Mutating a minibinder against a streptococcal flavin reductase

A phenylalanine sits at the end of a helix on our target, a flavin reductase family protein from Streptococcus. Just past it runs a loop carrying a serine, a histidine and an arginine, and an 80-residue minibinder is modelled against this patch. All structures and outcomes here are computed rather than measured, with each effect judged by comparing predicted interfaces.

The target sequence is: MKKNFETSKLYYGFPVIILGYKDDNFGYNITTSSSSYTLGDMVVIGLYSPNNATKQIKQHNEFTLHIPQLNIMAEVEQAGFVSHRDKLEMTGFAYHLSEKVDAPILEACHLVFECVVEHVSEFGAYTNIVARIVGRQIDEDLLDDKGNLDHGRLNPLIYLGDGTARAYRQLDETVTPLGQFMKVKKQALRNNKEN

The starting binder is: GVEALKQAIKYIKEQNPPLEEVKQLAAEQLGEEDAKLVFDKIEERFGNGLDDQEIKKFAILVLEAKAENPGIPVSENIQD

Every mutation is on the binder, and every mutant is made from the template, meaning the best design so far.

The first mutant combines F58L and E76S. In the binder's helix 4, F58 rests against target Q78 and that phenylalanine, F81. In its tail loop, E76 forms a salt bridge with target K55 and a backbone hydrogen bond to target H84. Does the pair compromise recognition?

No, predicted recognition is about the same, and the template stays. L58 still reaches F81 and S76 keeps the backbone bond. The Q78 and K55 contacts disappear, as does a salt bridge from binder E68 to target R85, at no evident net cost.

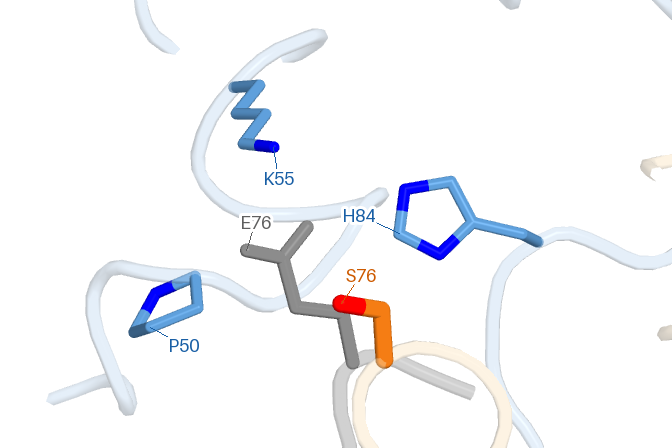
E76S beside target P50, K55 and H84, with the old side chain gray, the new one orange and target residues blue. These views use one predicted model apiece and draw its polar contacts as dashes; a bond that most other predictions lack is treated as absent in the text.

Next come I42Y and N77W. I42, in helix 3, leans on target F81, while the tail's N77 pairs backbone to backbone with target S83. Would ordering this mutant get us a better binder?

No, the prediction is a far worse one. It has no reliable placement on the target. Two bulky rings may crowd the interface, but neither can be blamed individually.

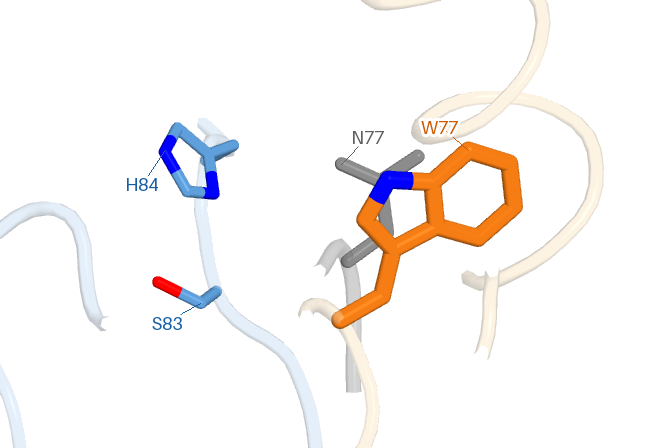
N77W with target S83 and H84.

Now take F58L alone, replacing the ring that touches target Q78 and F81. Is it affinity-enhancing, affinity-reducing or affinity-neutral?

It is computed to be roughly neutral, and is not kept. Leucine lets go of Q78 but holds F81, suggesting that a sizeable aliphatic side chain can stand in for the ring.

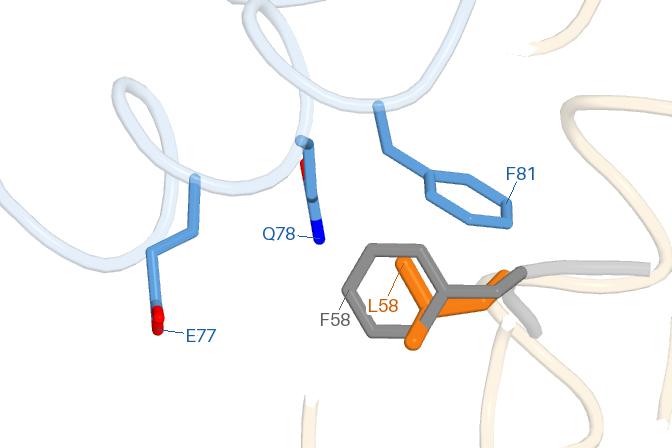
F58L with target E77, Q78 and F81.

F46H changes a helix 3 residue lying against target F81, and its companion I72V shortens a loop residue touching target H84. True or false: this mutant no longer binds as well as the template?

True, it is predicted to bind far less well, and no trustworthy complex emerges. A polar histidine may be a poor neighbor for F81, though the smaller valine could also contribute.

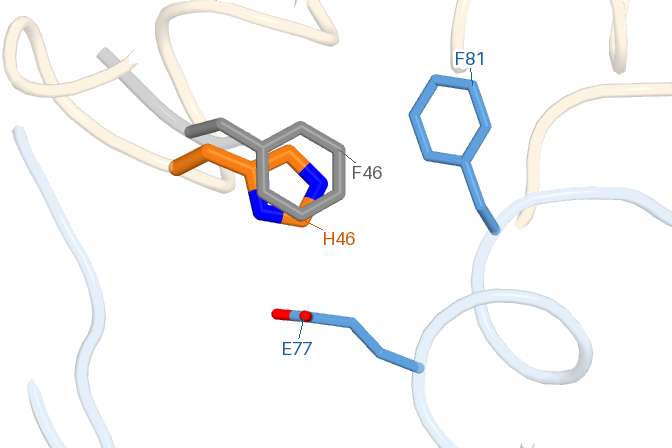
F46H with target E77 and F81.

F46M, by itself, trades that same ring beside target F81 for a flexible, nonpolar chain. Does it make the binder weaker?

Yes, predicted binding is weaker, and the docking is again uncertain. Hydrophobicity alone seems insufficient here, and the shape of the phenyl ring may matter.

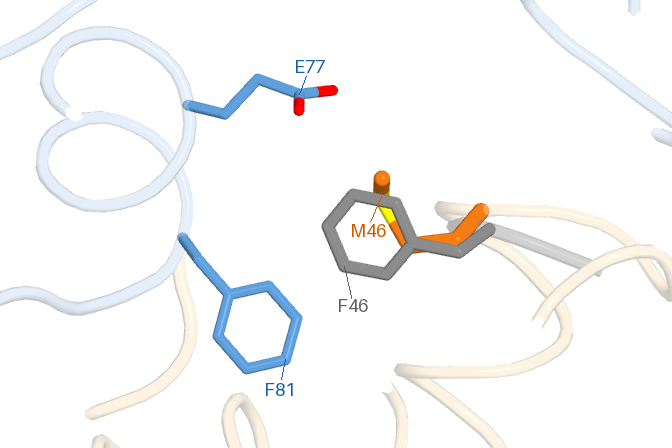
F46M with target E77 and F81.

R45V arrives with F58K. In helix 3, R45 hydrogen-bonds to the backbone of target G80 and lies along F81, close to the like charge of target R166. F58 touches target Q78 and F81. Is recognition compromised?

Yes, modelled recognition suffers, leaving no dependable contacts to read. Any relief from charge repulsion is perhaps outweighed by removing arginine's hydrogen bond or by putting lysine in a nonpolar cluster.

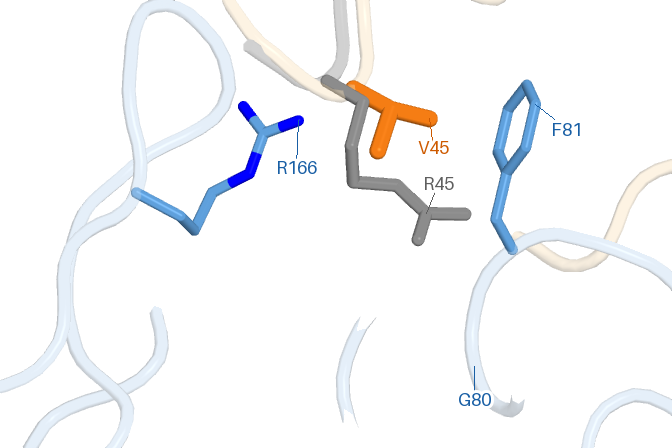
R45V with target G80, F81 and R166.

E76D shortens the tail glutamate that pairs with target K55 and bonds through its backbone to target H84. Would this be a better binder to order?

No, the prediction is an equivalent one, so the template stands. D76 retains the backbone bond and loses the salt bridge, as serine did, which suggests that the K55 pairing adds little.

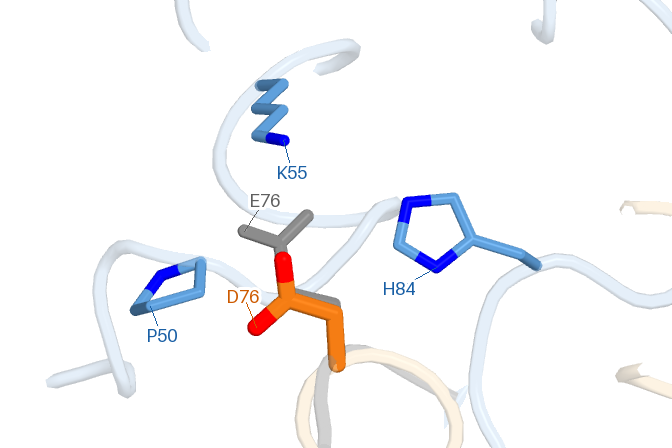
E76D with target P50, K55 and H84.

F46L, at the ring next to target F81, is paired with Q79M in the tail. Q79 nestles against target N51 and the stretch from G80 to S83, hydrogen-bonding to target T31, K87 and the backbones of G80 and F81. Does the pair enhance affinity, reduce it or leave it alone?

It reduces predicted affinity, and the binder finds no convincing position. Leucine lacks the ring and methionine lacks the hydrogen-bonding amide, so either could be responsible.

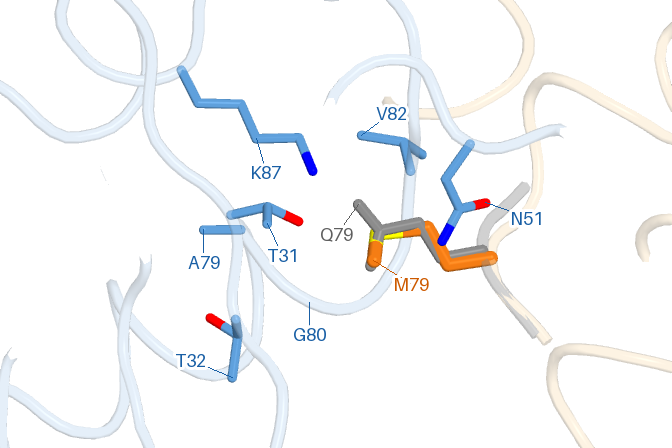
Q79M with target T31, T32, N51, A79, G80, V82 and K87.

N77L puts leucine in the tail where asparagine makes only a backbone pairing with target S83. True or false: the binder now falls short of the template?

False, it is predicted to bind far better, and this mutant becomes the template. L77 preserves the S83 pairing and adds packing against target H84, although binder E76 loses its backbone bond to that histidine. The likely gain is nonpolar cover for the histidine ring. Tryptophan may have been too large for this job, or may have been undone by the accompanying I42Y.

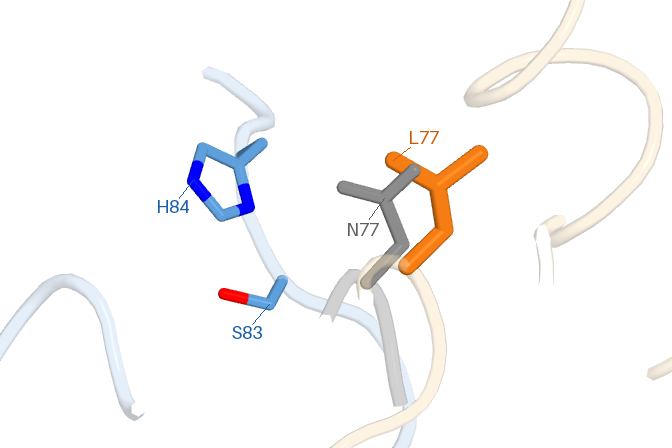
N77L with target S83 and H84.

I42V and E76A each trim a side chain. I42 contacts target F81, while E76 now only grazes target S83 and H84. Is the trimmed binder weaker?

Yes, it is computed to be much weaker. V42 still meets F81, A76 makes a backbone hydrogen bond to target N51, and binder L61 parts from target M90. These modest shifts do not explain so large a drop.

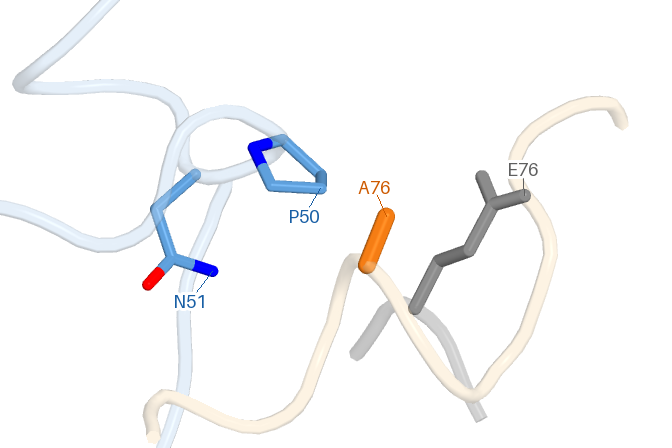
E76A with target P50 and N51.

I72L reshapes the loop residue against target H84, while Q79N shortens the amide that bonds to target T31, K87 and the backbone at G80 and F81. Do they compromise recognition?

No, predicted recognition improves, and both join the template. L72 stays against H84. N79 gives up K87 but keeps the other hydrogen bonds, adding new ones to target S83 and the backbone of V82. The shorter amide plausibly fits this polar niche better, although its effect cannot be separated from that of I72L.

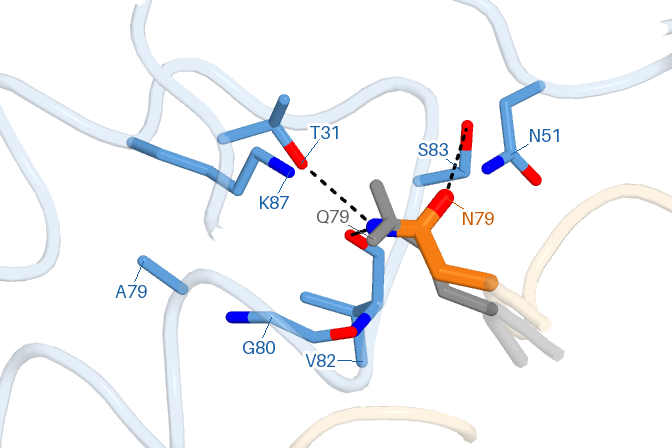
Q79N with target T31, N51, A79, G80, V82, S83 and K87.

I42K places lysine where isoleucine meets target F81. Would ordering it give us a better binder?

No, we should expect a far worse one. K42 makes no lasting contact with the target. Binder V62 and I78 come off F81, and binder F58 leaves target Q78. New contacts from binder R45 to F81 and binder D80 to target Y126 do not compensate. The charge probably unsettles the hydrophobic pocket around the target's ring.

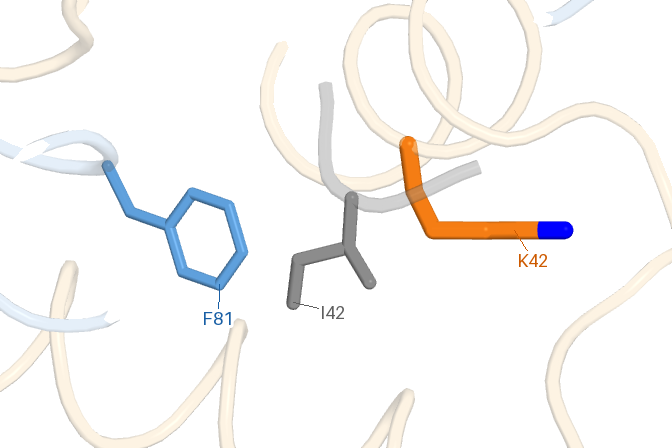
I42K with target F81.

F58V puts a small, branched side chain in helix 4, where phenylalanine now spans target E77, Q78 and F81. Where does it belong: affinity-enhancing, reducing or neutral?

It is affinity-reducing in the prediction. V58 touches only F81, while binder R45 settles against that ring and binder L61 gains a backbone bond to target R85. Leucine also touched only F81 and was tolerated in an earlier template, so valine's shorter reach or lower helix propensity may be the difference.

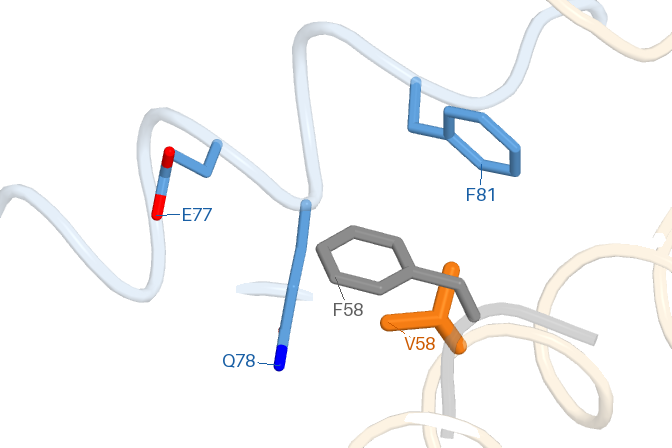
F58V with target E77, Q78 and F81.

E68R reverses the charge of a helix 4 residue that forms a salt bridge with target R85. True or false: this mutant binds less well than the template?

True, and by a large predicted margin. The bridge is gone and R68 merely brushes target F26, though binder L61 gains a backbone bond to R85. Since the first mutant lost this bridge without evident harm, the likelier problem is placing a positive charge near R85.

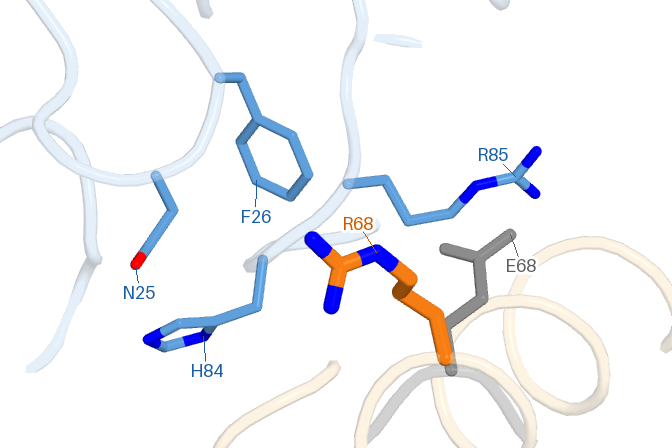
E68R with target N25, F26, H84 and R85.

F46V swaps the helix 3 ring adjoining target F81 for valine. Does that weaken the binder?

Yes, modelled binding is far weaker. V46 has no consistent contact with the target, and binder F58 slips off target Q78. Binder R45 and N79 pick up packing against target F81 and V82 respectively, but valine appears too short to fill the ring's place.

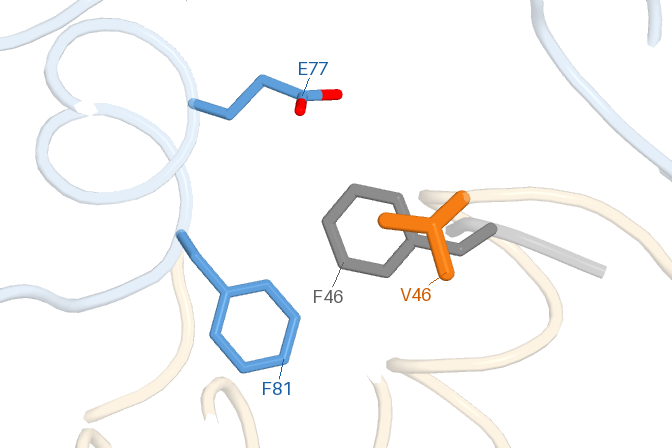
F46V with target E77 and F81.

V2I and D80Q alter opposite ends of the chain. V2, in helix 1, has no regular target contact, while D80 forms a salt bridge with target K9 and rests on target Y48. Is recognition compromised?

No, it is predicted to improve, and both mutations enter the template. I2 likewise makes no lasting contact. Q80 stays on Y48 and exchanges the salt bridge for a backbone hydrogen bond to target N51, and binder L61 gains one to target R85. A better-seated tail is a plausible reason, but neither mutation is tested alone.

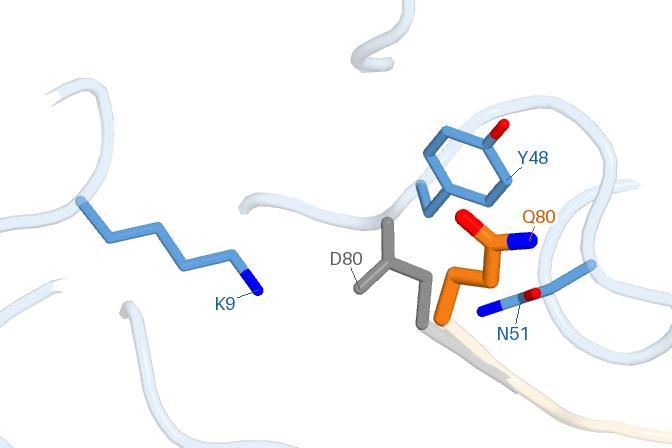
D80Q with target K9, Y48 and N51.

E44D comes with Q53E. In helix 3, E44 makes a salt bridge with target K9 and a backbone hydrogen bond to target R166, whereas Q53, in helix 4, has no settled target partner. Would this mutant be the better order?

No, it is computed to be about equivalent, and is not carried forward. D44 keeps both interactions and E53 finds no partner, so either acid seems to serve at position 44.

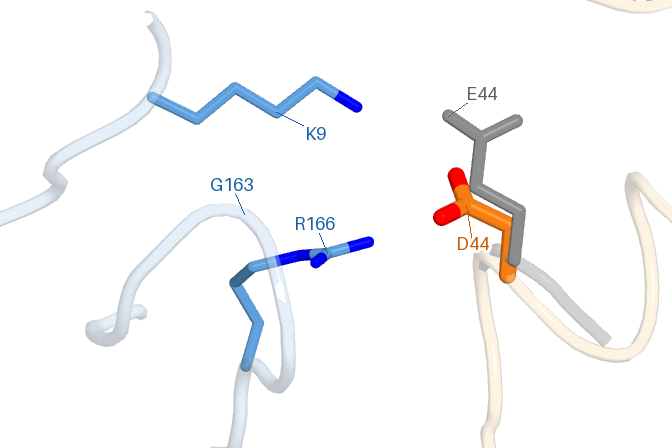
E44D with target K9, G163 and R166.

The best design overall carries V2I, I72L, N77L, Q79N and D80Q. It is predicted to bind far better than the start, with a confidently modelled interface.

Its sequence is: GIEALKQAIKYIKEQNPPLEEVKQLAAEQLGEEDAKLVFDKIEERFGNGLDDQEIKKFAILVLEAKAENPGLPVSELINQ

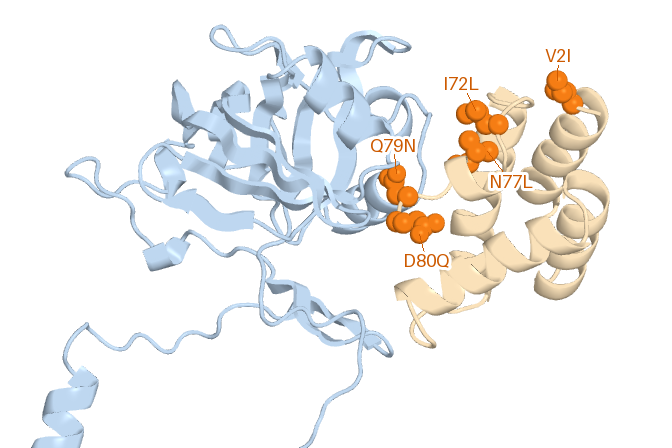
The final complex, with the target pale blue, the binder pale orange and side chains that differ from the start as orange spheres.

The predictions favor a binder that surrounds target F81 with nonpolar side chains, here I42, F46, F58, V62 and I78. Phenylalanine at 46 outperforms every replacement tried, position 58 accepts leucine but does worse with valine, and position 42 is best left as isoleucine, with lysine especially to be avoided.

Along the target's loop, they favor leucine at binder position 77 and an aliphatic residue at 72 against target H84, plus an amide at 79 to hydrogen-bond with target T31 and the nearby backbone. Binder positions 76 and 80 can do without their salt bridges, and either acid at 44 suits target K9. Facing target R85, the favored design keeps the acidic E64 and E68, and avoids a positive side chain at 68.